# Recognition of a DUF742 protein by an antibody Fv

The target is a DUF742 domain-containing protein from Nonomuraea, possibly a single domain of it. Its site combines helical surfaces with neighbouring loops.

Target sequence: MATVRAIGDPPGELGPEQQLILRAAREPISLADLAVELDLPVGVVRVLLGDMRDHGLISVTSPSAGGARSNERILKEVINGLRAL

Starting Fv: VH: DVQLQESGPSLVKPSQTLSLTCSVTGDSVSEGVWSWIRKFPGNRLEYMGYVDYDDRTYYNPSLKSRISITRDTSKNQYYLDLNSVTTEDTATYYCANYLLDYWGQGTLVTVSA VL: DIVLTQSPATLSVTPGNSVSLSCRASQSISIFLHWYQQKSHESPRLLIKYASVLVSGIPSRFRGRGRGTRFRLSINSVETEDFGMYFCQQSLRQPLTFGGGTKLEIK

Predicted structure:
Amino acid sequence: MATVRAIGDPPGELGPEQQLILRAAREPISLADLAVELDLPVGVVRVLLGDMRDHGLISVTSPSAGGARSNERILKEVINGLRAL
Amino acid sequence: DVQLQESGPSLVKPSQTLSLTCSVTGDSVSEGVWSWIRKFPGNRLEYMGYVDYDDRTYYNPSLKSRISITRDTSKNQYYLDLNSVTTEDTATYYCANYLLDYWGQGTLVTVSA
Amino acid sequence: DIVLTQSPATLSVTPGNSVSLSCRASQSISIFLHWYQQKSHESPRLLIKYASVLVSGIPSRFRGRGRGTRFRLSINSVETEDFGMYFCQQSLRQPLTFGGGTKLEIK
Repeated sequence: MATVRAIGDPPGELGPEQQLILRAAREPISLADLAVELDLPVGVVRVLLGDMRDHGLISVTSPSAGGARSNERILKEVINGLRAL
Repeated sequence: DVQLQESGPSLVKPSQTLSLTCSVTGDSVSEGVWSWIRKFPGNRLEYMGYVDYDDRTYYNPSLKSRISITRDTSKNQYYLDLNSVTTEDTATYYCANYLLDYWGQGTLVTVSA
Repeated sequence: DIVLTQSPATLSVTPGNSVSLSCRASQSISIFLHWYQQKSHESPRLLIKYASVLVSGIPSRFRGRGRGTRFRLSINSVETEDFGMYFCQQSLRQPLTFGGGTKLEIK
């Protein structure tokens, strides 16, 4: 599961959603936990984060640090192991 | 459930300071970001500014140094002070949270000699 | 400042018919556009957040769409309680700004 982390000081005067996201992501946070904190559907949060990432305000770290972090990768390895049996 | 309620005078003379209080229930002023908005005659809305959980403020440049937003966490209240008012400051004043999904009922302030 | 332009200024409709309200931003605001209803002597009521997310408790006849600079609020089969003012608001950059409003009135 992907994690989100704020990158340095933001340029300009940001609106409320971006400010709240940057506060919540001072430490790495999963997409799911962020969506709960914002009380928004995960799909809407992805759009918000996509726009912020494209403007250099956050970084998104997939599989090694995601919630469950590398759990998706680990799960895939387990599944592949079972199929080889 | 969050509730906000404005209070203060309904009439202020030109050149005086307009001072309003927002009382918050159902949430802690110490942990949020709290806004003031006003609506002029003719339905124009203006975002005035906020005070946050670290006592940082944002003020709309249109208000420059005339505006002050402060808070008192022990009373669970936050405040608007608008200096040197003119008749152009006649408006309905609202308090609201940062995402603007909870609003007070509004208080009409008339600036008149 | 990001300017929001709403059109039309007034929209007359017979209850039961459908309407669509327009909001245009002076620059891209992505999905950071919200819709409010305000009836006489009431505070604004949030209807739609982030262009398209219906707020809990708002009737499903309300629908928002758009991204970037062009947004619309649709009301399918207008009811008598829907008459009043409608405002769009952007939250991408400070100062937060509102459109000039569309008055929805009975025809």

Numbering is sequential along each chain, and residues without a chain label are the target's. The starting Fv meets the target around Glu13 to Arg23 and Leu40 to Asp51. All structures and outcomes here are computed, so experiments might show otherwise. Each variant is built on, and compared with, the best design so far.

## 1. Heavy-chain 31, 50, 58 and 99

Heavy-chain p.Leu99Ile alters a residue resting on Pro16, Glu17 and Leu20. It comes with heavy-chain p.Glu31Gly, p.Tyr50Leu and p.Tyr58Val, where contact is marginal or absent. In our computational screen, the variant is predicted to weaken binding. The pose shifts and heavy-chain Ile99 only grazes Glu17, a loss that probably outweighs new polar contacts with Arg23 and Asp9.

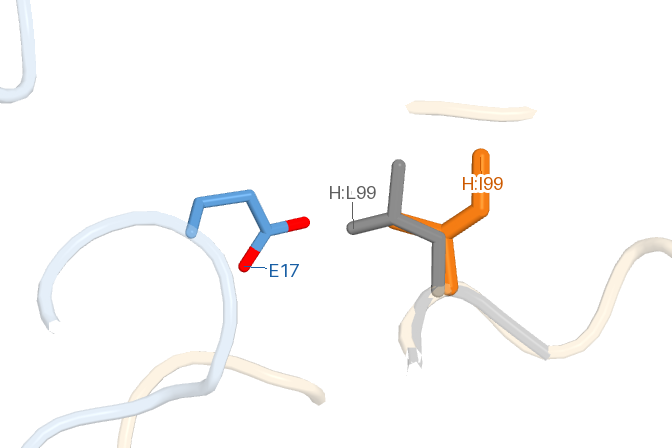
Heavy-chain p.Leu99Ile near Glu17, with the old binder laid onto the new pose; close-ups show old side chains gray, new ones orange and target residues blue. Throughout, dashed lines are the polar contacts of just the one model drawn; the text follows the consensus of the predictions, so the two can differ.

## 2. Light-chain 34, 50 and 94

Light-chain p.His34Lys and p.Tyr50Leu replace two hydrogen-bond partners of Glu17, the tyrosine also touching Leu40 and Val44. Light-chain p.Gln94Tyr replaces a residue lying against Glu13. The predicted outcome is a more stable complex, and all three are carried forward.

The lysine forms a salt bridge with Glu17, while the leucine meets Leu40, Val44 and Leu48. The new tyrosine keeps the backbone hydrogen bond to Glu13 and covers Leu14, Gly15 and Pro16. Better burial of these nonpolar surfaces plausibly contributes, though no mutation is isolated.

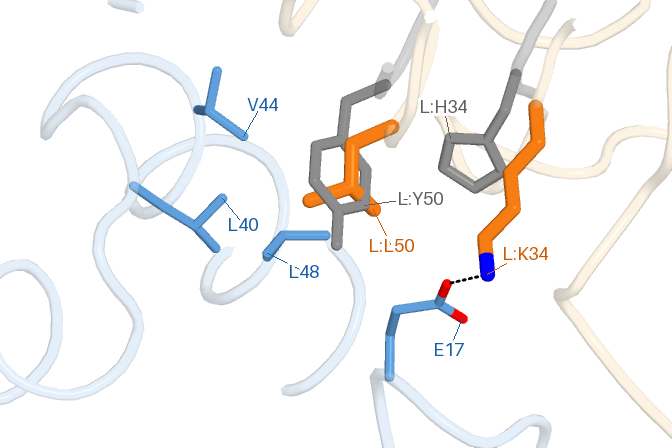
Light-chain p.Tyr50Leu and p.His34Lys with Glu17, Leu40, Val44 and Leu48.

## 3. Light-chain 50 and 92

Light-chain p.Leu50Glu puts a charge against Leu40, Val44 and Leu48, while light-chain p.Leu92Pro alters a residue whose backbone bonds to Gly15 and Gln18. The expected effect on affinity is detrimental. Proline keeps both bonds, but the glutamate loses Leu48 and lies near Glu17, making repulsion a likely cause.

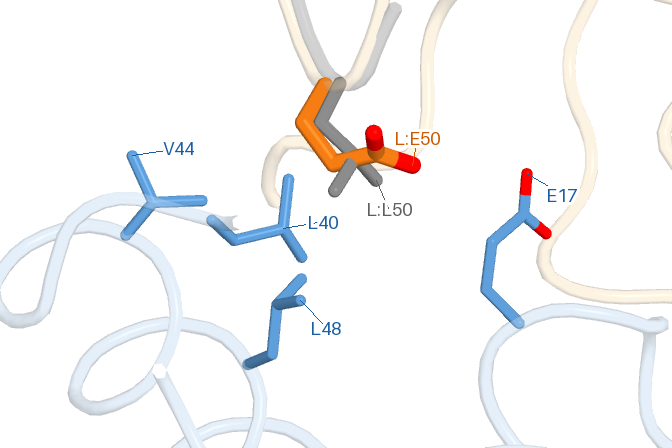
Light-chain p.Leu50Glu with Glu17, Leu40, Val44 and Leu48.

## 4. Heavy-chain 53, light-chain 30 and 94

Heavy-chain p.Tyr53Gln and light-chain p.Ser30Tyr replace hydrogen-bond partners of Arg23 and Asp51, respectively. Light-chain p.Tyr94Ile removes the ring over Leu14 to Pro16. The screen predicts much weaker binding. Light-chain Tyr30 reaches His55, but both original hydrogen bonds disappear and the isoleucine touches only Glu13. These losses may add up.

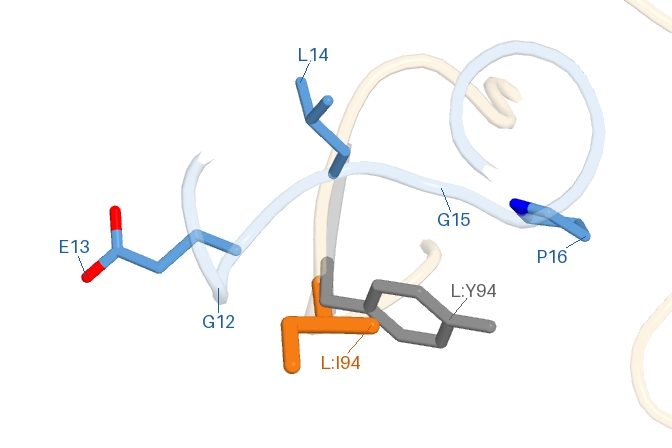
Light-chain p.Tyr94Ile beside Gly12 to Pro16.

## 5. Heavy-chain 98 and light-chain 30

Heavy-chain p.Tyr98Ile alters a contact with Pro16 and Leu20, and light-chain p.Ser30Leu removes the hydroxyl bonded to Asp51. The modelled complex is destabilized. Isoleucine keeps both partners, whereas leucine touches Asp51 without a hydrogen bond, possibly leaving that carboxylate poorly satisfied.

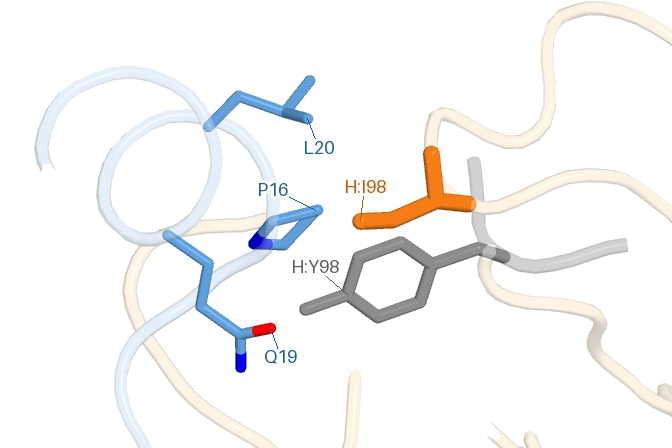
Heavy-chain p.Tyr98Ile with Pro16, Gln19 and Leu20.

## 6. Heavy-chain 53 and 99, light-chain 52 and 94

Heavy-chain p.Tyr53Val changes the partner of Arg23, and heavy-chain p.Leu99Phe that of Pro16, Glu17 and Leu20. Light-chain p.Ser52Gly trims a residue grazing Val44, and light-chain p.Tyr94Gln removes the ring over Leu14 to Pro16. The predicted effect on affinity is unfavorable. Valine and glycine make no lasting contact, phenylalanine misses Glu17, and glutamine retreats to Glu13. Uncovering the loop probably contributes.

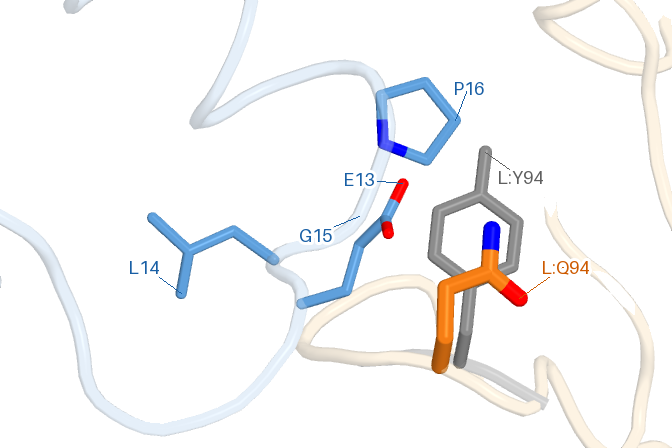
Light-chain p.Tyr94Gln beside Glu13 to Pro16.

## 7. Heavy-chain 98, light-chain 53, 94 and 96

Heavy-chain p.Tyr98Trp enlarges the ring on Pro16 and Leu20. In the light chain, p.Val53Ile alters a contact with Pro41 and Val44, p.Tyr94Ser removes the loop's cover, and p.Leu96Phe replaces a residue skimming Pro16. Binding is predicted to weaken sharply.

Isoleucine keeps its partners, tryptophan trades Leu20 for Gln19, and serine adds a hydrogen bond to the Glu13 backbone. Phenylalanine reaches Leu14 and Gly15, but in this combination apparently cannot stand in for light-chain Tyr94.

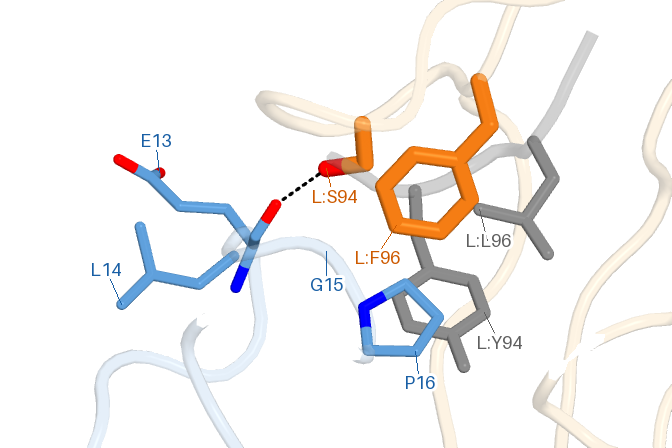
Light-chain p.Tyr94Ser and p.Leu96Phe beside Glu13 to Pro16.

## 8. Heavy-chain 99 and light-chain 50

Heavy-chain p.Leu99His changes the leucine on Pro16, Glu17 and Leu20, and light-chain p.Leu50Ile the one on Leu40, Val44 and Leu48. The computed outcome is a less stable complex. Histidine retains only Pro16, and isoleucine exchanges Leu40 for Glu17. Reduced hydrophobic contact may explain the result.

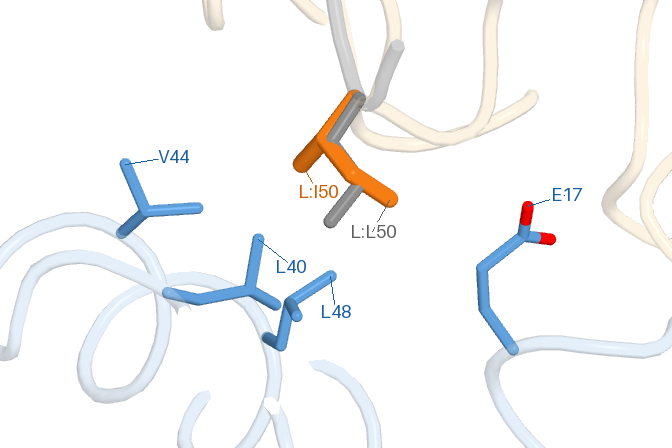
Light-chain p.Leu50Ile with Glu17, Leu40, Val44 and Leu48.

## 9. Heavy-chain 99, light-chain 31 and 34

Heavy-chain p.Leu99Phe places a ring at Pro16, Glu17 and Leu20. Light-chain p.Ile31Val shortens a residue on Val47 and Leu48, and light-chain p.Lys34Tyr replaces the salt-bridge partner of Glu17. Essentially no effect on affinity is expected, and the mutations are not kept. Both hydrophobic replacements hold their partners, and tyrosine hydrogen-bonds to Glu17, suggesting that a neutral donor can serve there.

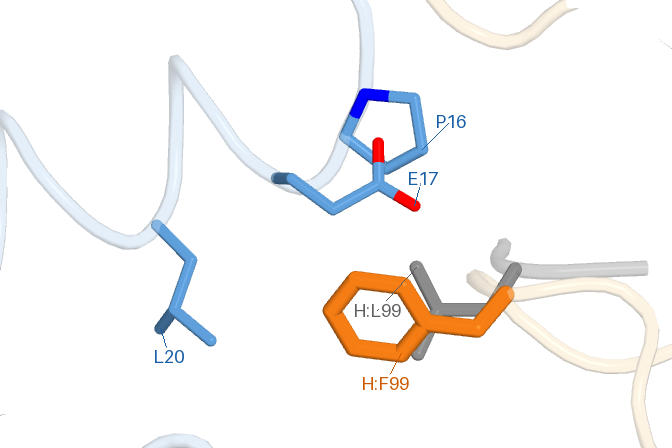
Heavy-chain p.Leu99Phe with Pro16, Glu17 and Leu20.

## 10. Heavy-chain 99 and light-chain 53

Heavy-chain p.Leu99Lys charges the position facing Pro16, Glu17 and Leu20, while light-chain p.Val53Met lengthens a residue on Pro41 and Val44. Our screen predicts weaker binding. Methionine adds Leu40, but light-chain Leu50 loses Val44 and Leu48. Lysine contacts the C-terminal Ala84 and Leu85 instead of its former patch, which probably suits a charge poorly.

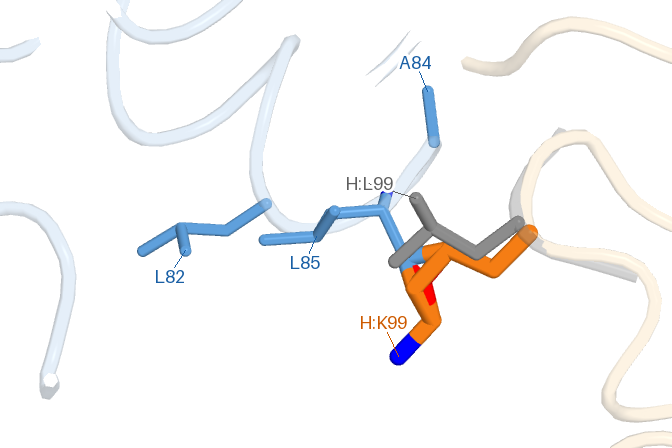
Heavy-chain p.Leu99Lys with Leu82, Ala84 and Leu85, the old binder laid onto the new pose.

## 11. Heavy-chain 30, light-chain 50 and 94

Heavy-chain p.Ser30Thr lies outside the interface. Light-chain p.Leu50Tyr restores a ring at Leu40, Val44 and Leu48, and light-chain p.Tyr94Gly removes the one over Leu14 to Pro16. The modelled complex is strongly destabilized. The pose shifts, tyrosine trades Leu48 for Glu17, and glycine keeps only the backbone bond to Glu13. A new salt bridge from heavy-chain Glu31 to Arg23 seems insufficient compensation.

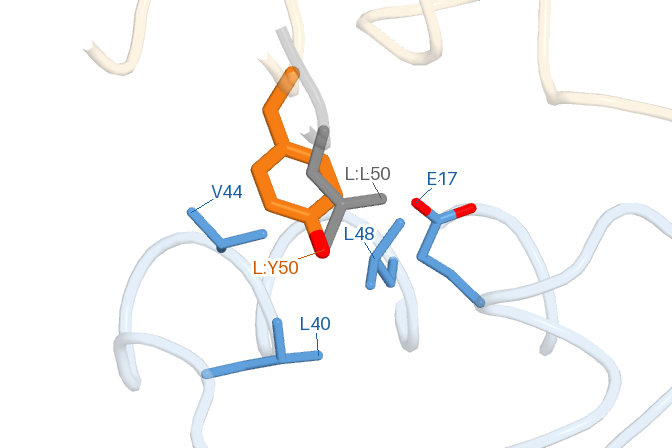
Light-chain p.Leu50Tyr with Glu17, Leu40, Val44 and Leu48.

## 12. Heavy-chain 98, light-chain 53 and 94

Heavy-chain p.Tyr98Leu alters the contact with Pro16 and Leu20. Light-chain p.Val53Ile and p.Tyr94Ala alter those with Pro41 and Val44 and with Leu14 to Pro16. The expected effect on affinity is detrimental. Leucine adds Gln19, but isoleucine loses Pro41, alanine touches only Glu13, and light-chain Ile31 leaves Val47 and Leu48. Lost packing again appears to outweigh polar gains at Gln19 and Arg23.

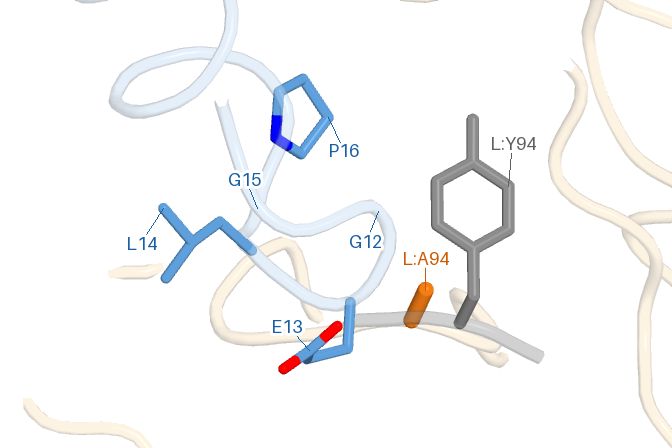
Light-chain p.Tyr94Ala beside Gly12 to Pro16.

## 13. Light-chain 34 and 51

Light-chain p.Lys34His restores the original residue in place of the salt-bridge partner of Glu17. Light-chain p.Ala51Asp changes a position with no stable target contact. The screen predicts stronger binding, and both are carried forward.

Histidine hydrogen-bonds to Glu17, the aspartate stays clear of the target, and heavy-chain Tyr98 gains a hydrogen bond to Gln19. These contacts do not clearly explain the gain, but they suggest the earlier salt bridge is dispensable.

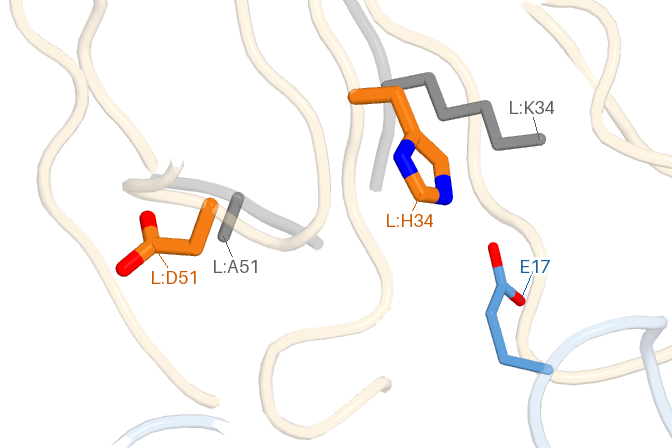
Light-chain p.Lys34His and p.Ala51Asp, shown with Glu17.

## 14. Light-chain 50, 53, 54 and 92

Light-chain p.Leu50Tyr and p.Val53Ile alter residues that together cover Glu17, Leu40, Pro41, Val44 and Leu48. Light-chain p.Leu54Arg is outside the interface, and light-chain p.Leu92Asn changes the backbone partner of Gly15 and Gln18. The predicted outcome is a far less stable complex. Tyrosine and asparagine add hydrogen bonds to Glu17 and Gln18, respectively. However, tyrosine loses Leu40 and Leu48 and isoleucine loses Val44, probably a poor exchange.

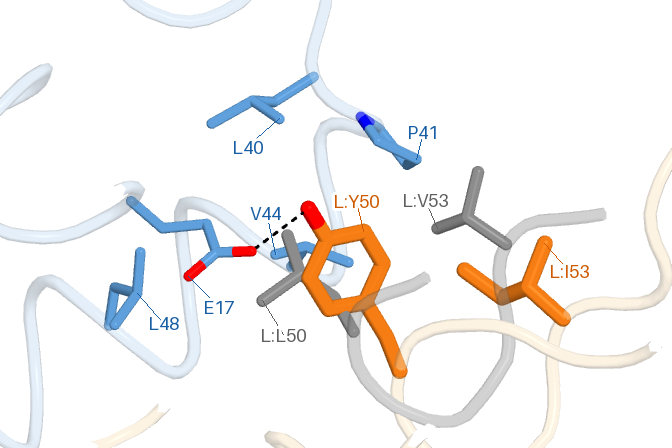
Light-chain p.Leu50Tyr and p.Val53Ile with Glu17, Leu40, Pro41, Val44 and Leu48.

## 15. Light-chain 91 and 94

Light-chain p.Ser91His enlarges a residue touching Pro16 and hydrogen-bonded to Glu17, while light-chain p.Tyr94Leu replaces the ring over Leu14 to Pro16. The computed effect on affinity is strongly detrimental. Histidine keeps both partners, though it may crowd them. Leucine reaches Glu13 and Leu14 but misses Gly15 and Pro16, suggesting that hydrophobicity alone is not enough.

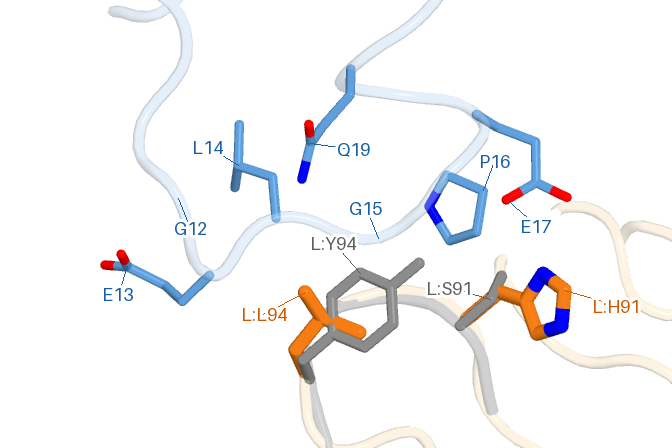
Light-chain p.Tyr94Leu and p.Ser91His with Gly12 to Glu17 and Gln19.

## 16. Heavy-chain 101, light-chain 32, 91 and 92

Heavy-chain p.Asp101Asn removes a charge outside the interface. In the light chain, p.Phe32Leu alters contacts with Glu17, Gln18 and Leu48, p.Ser91Thr those with Pro16 and Glu17, and p.Leu92Asn the residue backbone-bonded to Gly15 and Gln18. Binding is predicted to strengthen, and all four are carried forward.

Leucine retains Gln18 and Leu48, threonine both touches and hydrogen-bonds to Glu17, and asparagine adds a side-chain bond to Gln18. Light-chain Ile31 gains Val44 and light-chain Arg67 gains Val47, while heavy-chain Tyr53 releases Arg23. A closer light-chain fit is plausible, but the asparagine also appears in variant 14 and cannot take the credit alone.

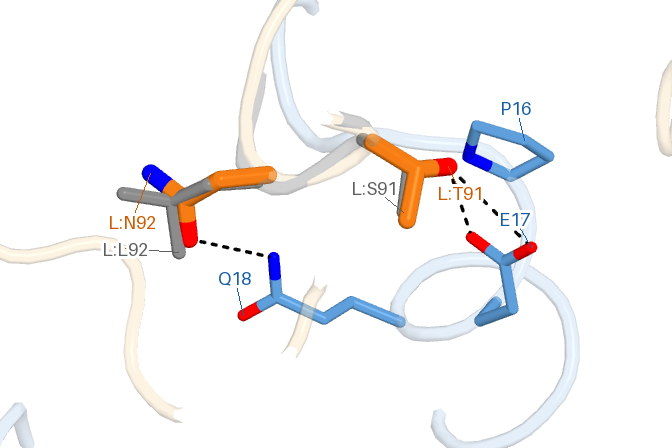
Light-chain p.Leu92Asn and p.Ser91Thr with Pro16, Glu17 and Gln18.

## 17. Light-chain 50, 92, 94 and 96

Light-chain p.Leu50Glu alters the contact with Glu17, Leu40 and Val44, and light-chain p.Asn92Gly removes the side chain bonded to Gln18. Light-chain p.Tyr94Phe and p.Leu96Gly change the cover over Leu14 to Pro16. The modelled complex is greatly destabilized, and its pose is too uncertain to assign contacts. Repulsion from Glu17 and added loop flexibility are only possible explanations.

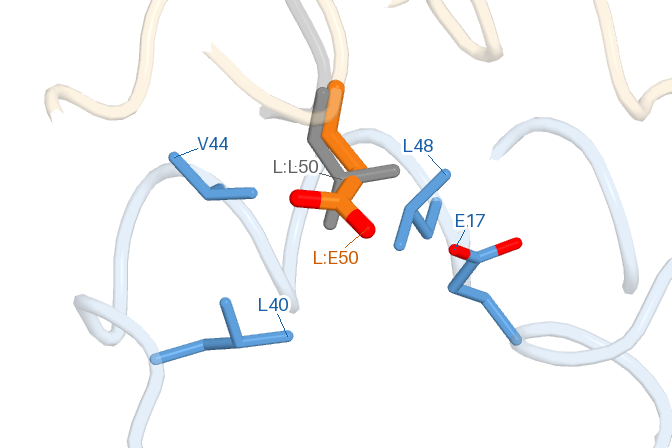
Light-chain p.Leu50Glu with Glu17, Leu40, Val44 and Leu48, the variant laid onto the earlier design's pose.

## The resulting design

Variant 16 is the best overall, with a confidently modelled interface and much better predicted binding than the starting Fv. It carries heavy-chain p.Asp101Asn and light-chain p.Phe32Leu, p.Tyr50Leu, p.Ala51Asp, p.Ser91Thr, p.Leu92Asn and p.Gln94Tyr.

Final Fv: VH: DVQLQESGPSLVKPSQTLSLTCSVTGDSVSEGVWSWIRKFPGNRLEYMGYVDYDDRTYYNPSLKSRISITRDTSKNQYYLDLNSVTTEDTATYYCANYLLNYWGQGTLVTVSA VL: DIVLTQSPATLSVTPGNSVSLSCRASQSISILLHWYQQKSHESPRLLIKLDSVLVSGIPSRFRGRGRGTRFRLSINSVETEDFGMYFCQQTNRYPLTFGGGTKLEIK

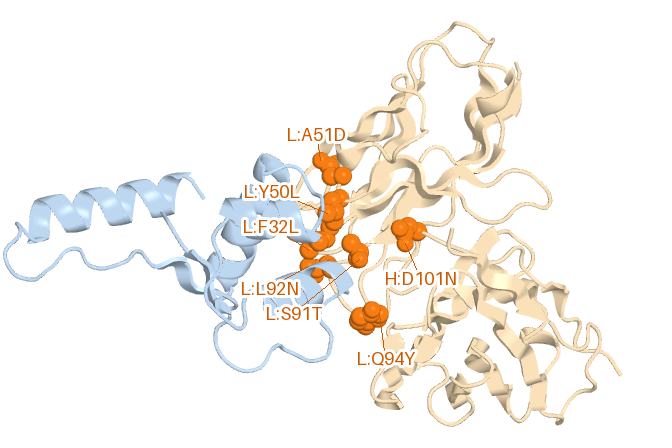
The final complex, with the target pale blue, the binder pale orange and side chains that differ from the start as orange spheres.

## What the target wants from a binder

Because mutations come in groups, individual preferences remain inferences. The predictions favor tyrosine at light-chain 94, covering Leu14 to Pro16 while its backbone bonds to Glu13. They favor aliphatic residues at light-chain 31, 32, 50 and 53 against the surface from Leu40 to Leu48, especially light-chain Leu50 and Val53. Heavy-chain Tyr98 and Leu99 supply hydrophobic contact with Pro16 and Leu20, and phenylalanine can be tolerated at the latter position.

The favored polar partners are light-chain His34 and Thr91 for Glu17, light-chain Asn92 for Gln18 and the Gly15 backbone, and light-chain Ser30 and Arg67 for Asp51. Contact with Arg23 appears optional.

The predictions argue against glutamate or tyrosine at light-chain 50, nonaromatic residues at light-chain 94, bulky residues at light-chain 30, and histidine or lysine at heavy-chain 99. Above all, they disfavor gaining hydrogen bonds at the expense of hydrophobic packing.